The target was an isochorismatase family protein from Clostridioides difficile, with this sequence: MSIALILIDIQNDYFKNGKCELFQSEETAENAKKILLFFRKNNLPVIHIQHISTDKTASFFLPNTHGSEINKIVFPLDNEEIIIKHTPDSFFETDLQSILEKKILLI

The starting binder was a nanobody, numbered sequentially here rather than by an antibody scheme: QVKLEESGGGLVQAGGSLRLSCAASGSTSSIYFMGWFRQAPGKEREFVAEINLSRGTTYYADSVKGRFTIYRDNYKNTVYLQMNSLKPEDTAVYYCNAADGDTPELYWGQGTQVTVSS

Here is the predicted structure of the unmutated complex.
């Protein structure tokens, strides 16, 4: 049995000056980074989920904007998977299921 | 431990230019992002620009695109903010920040004042 870390939607529109700033987003990202650093040190898998809206009426996570970029606190390494999703509540239209079948699933 | 020191602030007339510098010292080998925020009196701190140091990719707030340029010194742990076509609304304390690969927290400088007179 093995463990992977999944970081979901840690993107700039949720941070200071973003289109949808969340409460204590920097503190939350710094706490997530503590776990991320543990996974990196132990060569455990890390997966980043990035939301990019394809709905032209969306107000945040718009394509090709700073707001849709993954926040610098948890910025992905080259060897970490990035899965793009296009809806906030989607069951994944993404490659996540295929990636998890090739890697040991979260417990 | 990383320390950030900003310099280059000052008083300038509208339409003028300034270049800010942020020098990183200490345990700097794992720094992968550096950037700038600013805070005007009575306003929230706001994002200005940042650079991914491994890829060279730059990001800008909409309010400064086309006027400000962030870039790095390839030989030093220093980033610069070239500020052109300055406006009175650019008046603020400008703070440098950095993210490194070894600690969870961002590092912040003490700030440098930029004042743009009309």

The site on the target included a helical stretch around K33 and K34, a patch around H66 and E69, and a loop running from K72 to E80. All structures and binding effects described here were computed and would need experimental confirmation.

Following T103F in CDR3, the complex showed severely impaired predicted binding. T103 had made a backbone hydrogen bond to target K33, and the variant could not be placed reliably. A bulky ring may not have fitted beside the helix.

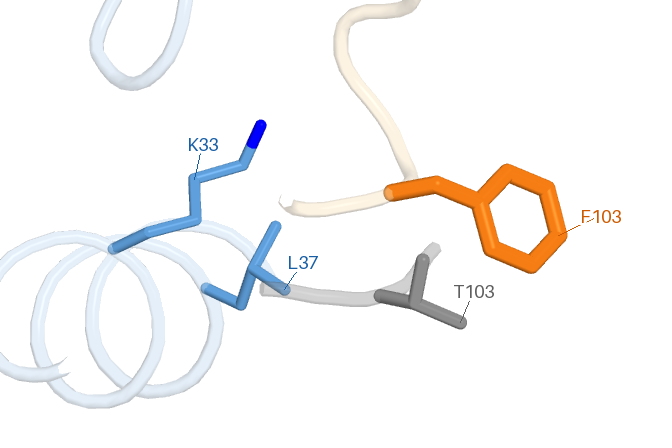
T103F is shown near target K33 and L37, with the old side chain gray, the new one orange and target residues blue. Throughout, dashed lines are the polar contacts of just the one model drawn; the text counts only contacts that most of the models share.

The predicted affinity conferred by F33G in CDR1 exceeded that of the running best. F33 had packed against target K72 and F75, which glycine only grazed. Binder Y32 gained packing against target K33, I73 and L77, suggesting that removing the ring let it settle closer. Backbone hydrogen bonds to target K72 and N17 were lost, as was binder R55's salt bridge to D78. The edit was carried forward.

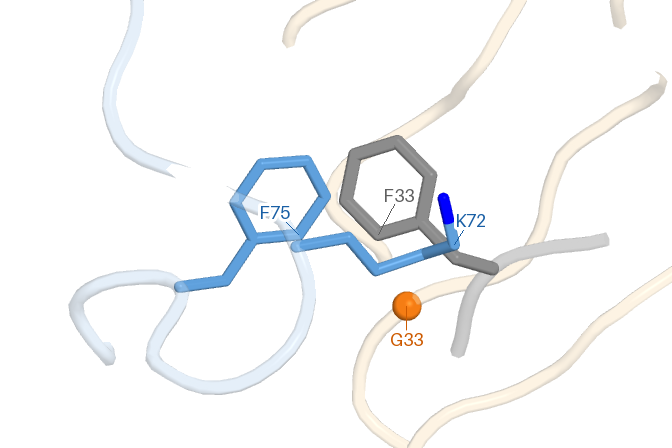
F33G is shown with target K72 and F75.

The next step made E50D/Y59D/T103S, and the predicted outcome was an improvement. In CDR2, D50 kept the salt bridge to target K72 but lacked glutamate's hydrogen bond to H66. D59 bonded to H66 instead, giving up tyrosine's packing on F75 and lying near the like-charged E69. S103 retained the backbone bond to K33. No edit could be credited alone, and all three entered the running best.

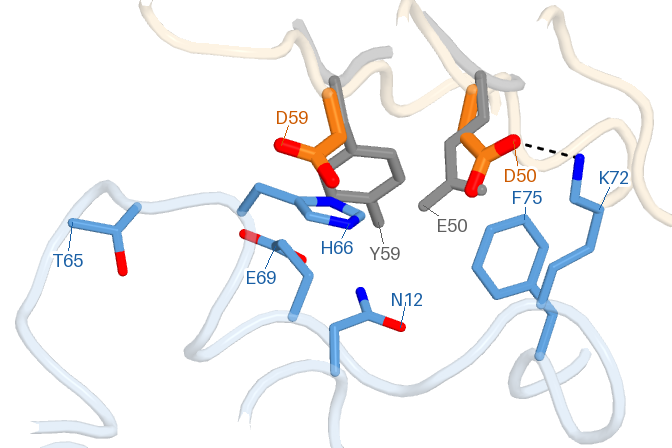
E50D/Y59D is shown with target H66, E69, K72 and F75.

Following L106W in CDR3, modelled binding was much weaker. Leucine had only brushed target I73, whereas tryptophan packed against K72 and I73. Binder A99 lost its packing on K72, so the larger ring may have displaced a useful neighbor.

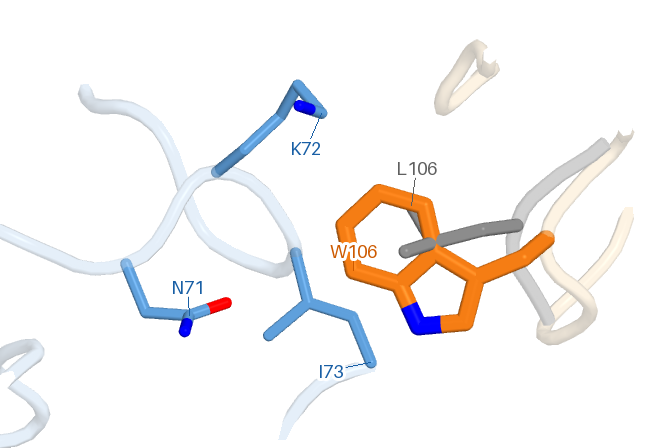
L106W is shown with target N71, K72 and I73.

The expected affinity conferred by D50Y trailed far behind that of the running best. Aspartate had packed against target K72 and F75 and paired with the lysine's positive charge. Tyrosine yielded no dependable binding geometry, plausibly because it removed the complementary charge while adding bulk.

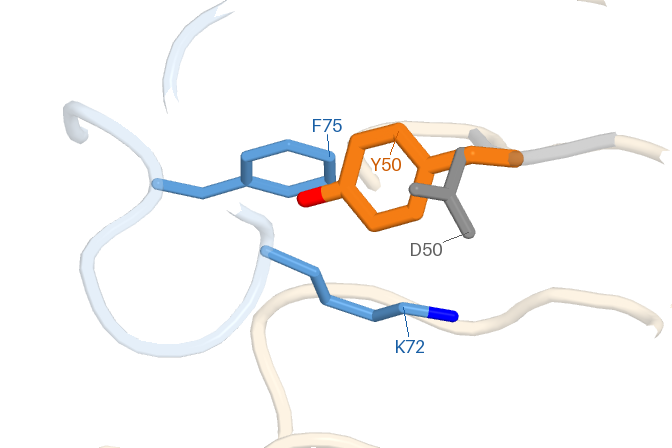
D50Y is overlaid on the earlier design's pose, beside target K72 and F75.

R55Q was then made in CDR2, and the predicted outcome was a steep decline. Arginine had lain along target P76, L77, D78 and I82, hydrogen bonding to the backbone of L77 and E80. Glutamine kept only the packing on P76 and D78, apparently lacking the reach and hydrogen bond donors of arginine.

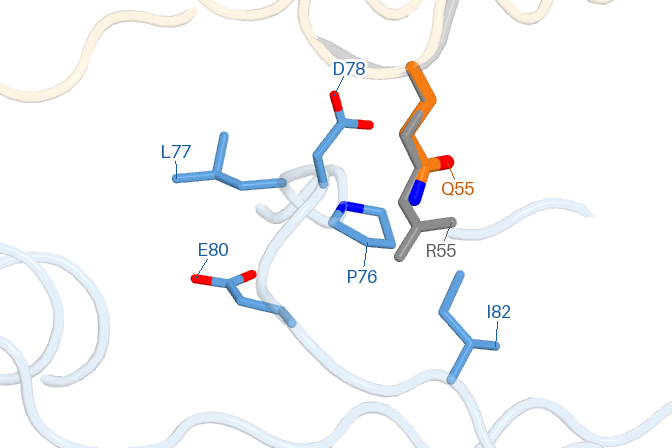
R55Q is shown with target P76, L77, D78, E80 and I82.

Following R55Y/D100E/G101M, computed binding was greatly impaired. The edits replaced the arginine on the target loop, lengthened a residue with a backbone bond to target K33, and enlarged a glycine at the edge of L37 and K41. No reliable complex emerged. Losing R55 was a plausible cause, but its effect was not isolated.

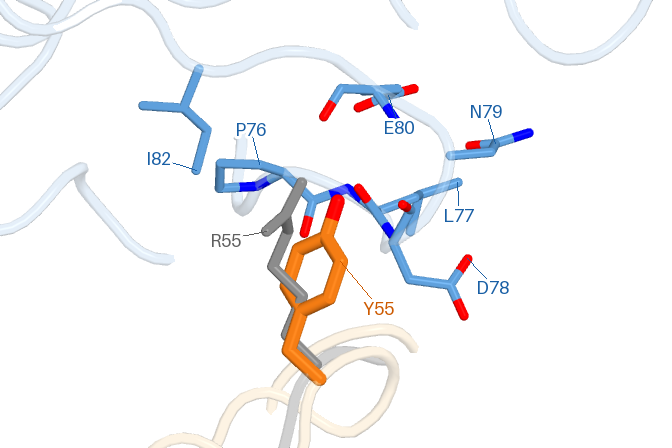
R55Y is overlaid on the earlier design's pose, beside target P76 to E80 and I82.

The predicted affinity conferred by G33N/D59Y/D100N fell well short of that of the running best. The edits restored a side chain near target K72 and F75 and neutralized the aspartates facing H66 and K33. The variant's placement was uncertain. Earlier designs had accommodated Y59, so that edit alone seemed an unlikely explanation.

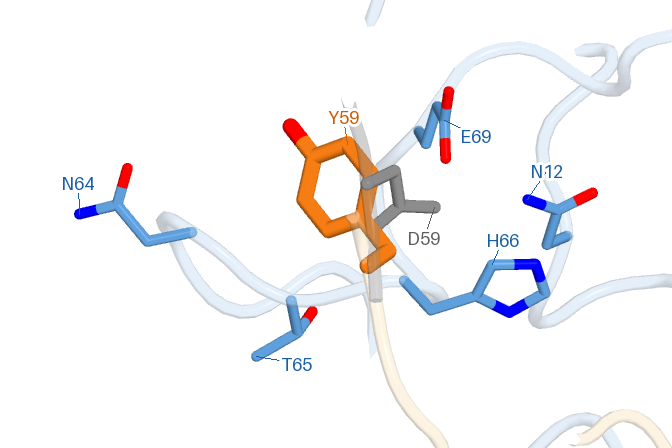
D59Y is shown with target N12, N64, T65, H66 and E69.

Another step combined G33Y/D59Y/A99P, and the modelled outcome was a large decline. A99 had packed on target K72, and proline may have distorted CDR3 there, while Y33 refilled the space beside F75. Without a trustworthy model of the complex, these effects could not be separated.

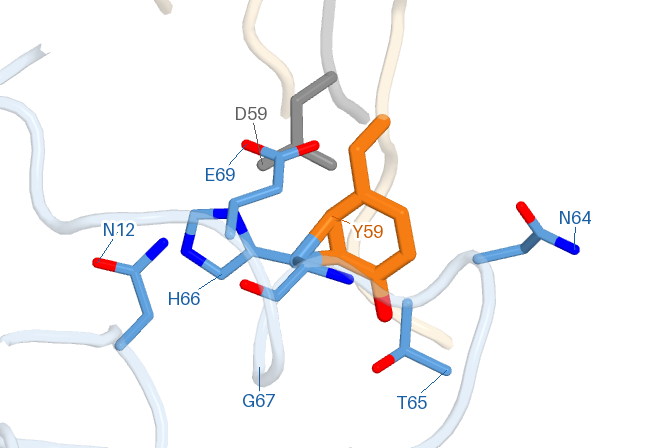
D59Y is shown with target N12, N64 to G67 and E69.

Following Y32I in CDR1, predicted binding dropped sharply. Tyrosine had hydrogen bonded to target K33 and the I73 backbone while packing against K33, I73, F75 and L77. Isoleucine retained only the L77 contact. Bridging helix and loop appeared to need a long aromatic side chain with a polar tip.

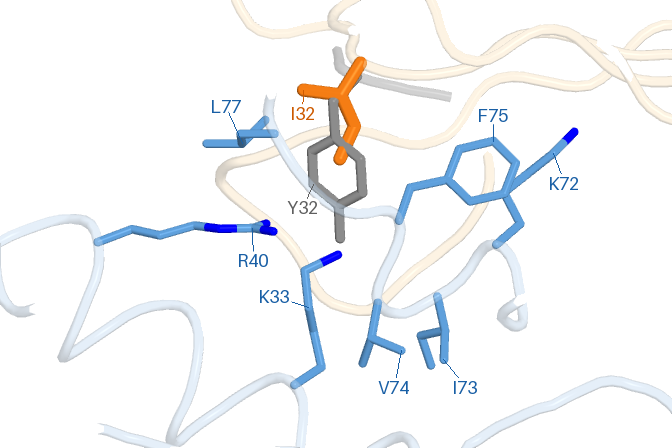
Y32I is shown with target K33, I73, F75, L77 and nearby residues.

The computed affinity conferred by D50N was far below that of the running best, and the variant had no well-defined position on the target. Asparagine is similar in size to aspartate but cannot form its salt bridge to target K72. This pointed to charge as the requirement, consistent with glutamate having served and tyrosine having fared poorly.

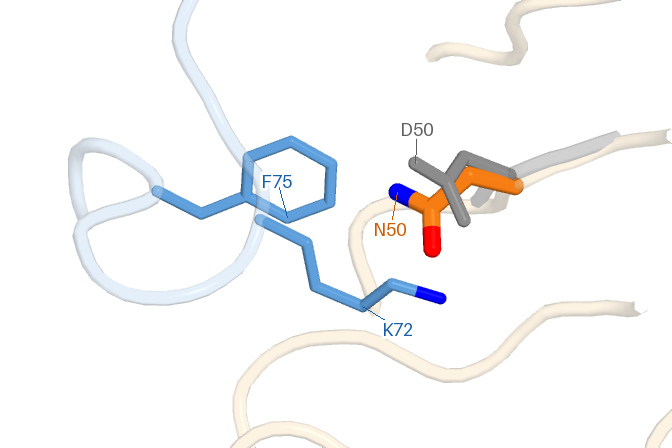
D50N is overlaid on the earlier design's pose, beside target K72 and F75.

The binder next received M34E/S54N/R55K, and the expected outcome was much poorer binding. Position 34 stayed marginal to target K72. N54 lost serine's packing on L77 and its bond to the D78 backbone. K55 formed a salt bridge to D78 but lost arginine's packing and backbone bonds. Positive charge alone seemed insufficient, although the accompanying edits left this uncertain.

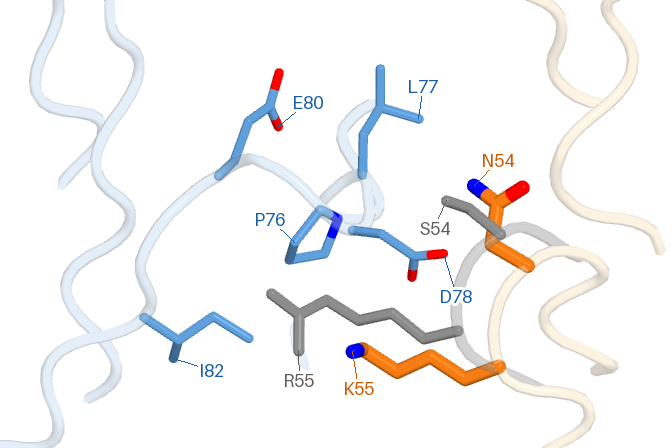
S54N/R55K is shown with target P76, L77, D78, E80 and I82.

Following D59F, predicted binding was essentially unchanged. Phenylalanine gave up the hydrogen bond to target H66, but packed on E69 and F75 and removed the like-charge pairing with E69. These effects may have offset each other, and D59 was retained.

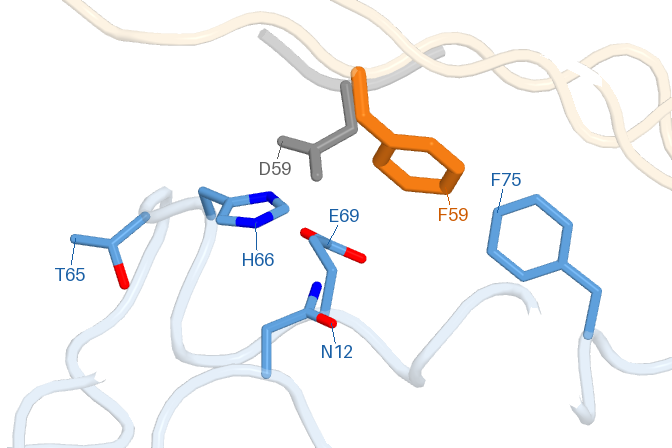
D59F is shown with target H66, E69, F75 and nearby residues.

The modelled affinity conferred by D100S in CDR3 roughly equaled that of the running best. Both residues made a backbone hydrogen bond to target K33, suggesting that the side chain's charge mattered little. D100 was kept.

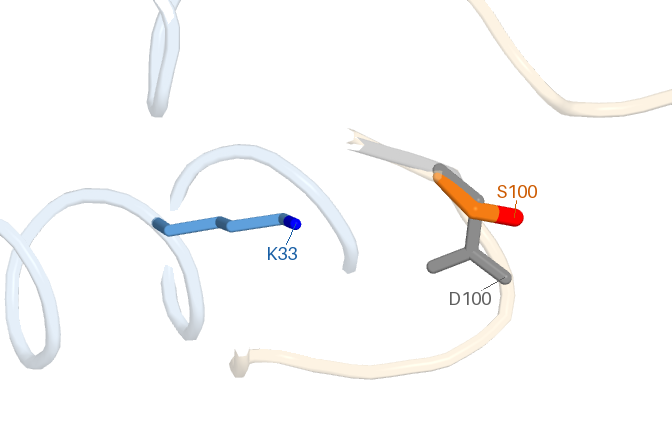
D100S is shown with target K33.

Y32V/R55F/D59L was introduced, and the predicted outcome was a major decline, with no credible docked arrangement. All three replacements removed side chains that had hydrogen bonded to the target, at K33, the L77 and E80 backbone, and H66, respectively. The earlier single edits implicated positions 32 and 55 more than 59.

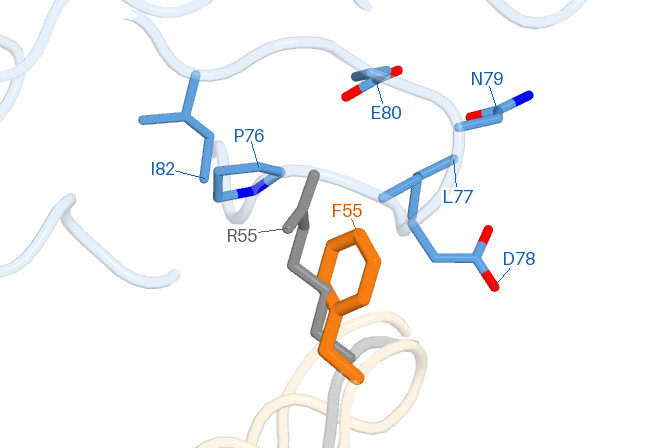
R55F is overlaid on the earlier design's pose, beside target P76 to E80 and I82.

Following M34Y in CDR1, expected binding was heavily impaired. Both side chains had little contact with target K72, but binder Y32 lost packing on I73 and D50 lost packing on K72. Position 34 usually points into the nanobody core, so the damage may have been indirect.

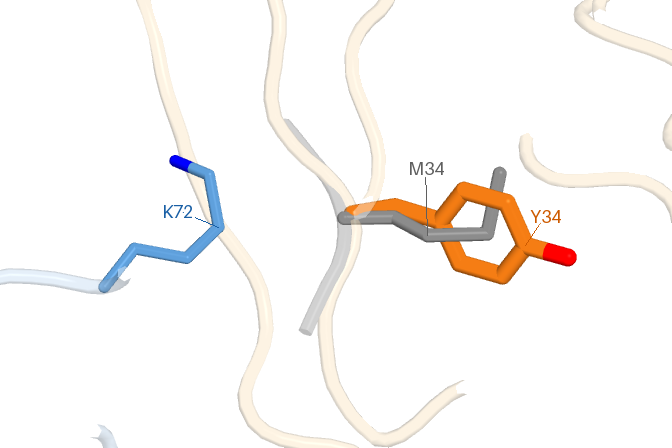
M34Y is shown with target K72.

The best design overall carried F33G/E50D/Y59D/T103S and was predicted to bind far better than the start, with a confidently modelled interface. Its sequence was: QVKLEESGGGLVQAGGSLRLSCAASGSTSSIYGMGWFRQAPGKEREFVADINLSRGTTDYADSVKGRFTIYRDNYKNTVYLQMNSLKPEDTAVYYCNAADGDSPELYWGQGTQVTVSS

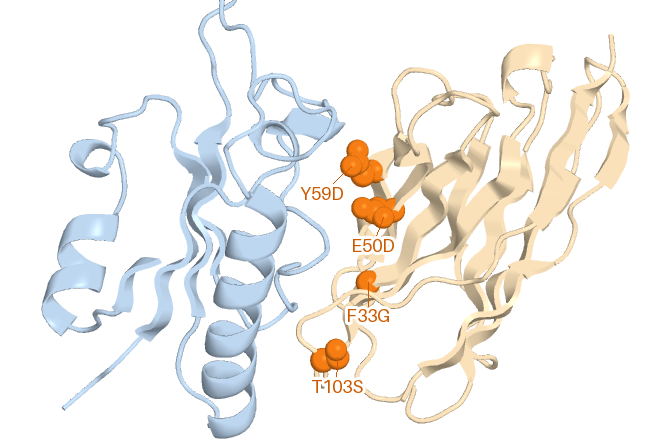
The whole final complex is shown with the target pale blue, the binder pale orange and side chains differing from the start as orange spheres.

The predictions favored an interface carried by three binder positions: tyrosine at 32 spanning target K33 and the I73 to L77 stretch, an acidic residue at 50 paired with K72, and arginine at 55 bonding to the loop backbone. Glycine was preferred over phenylalanine at 33, and small hydroxyl-bearing residues suited 103. Position 59 accepted aspartate or phenylalanine, and 100 accepted aspartate or serine. The predictions argued against neutralizing position 50, replacing Y32 or R55, and placing large aromatic rings at 34, 103 or 106.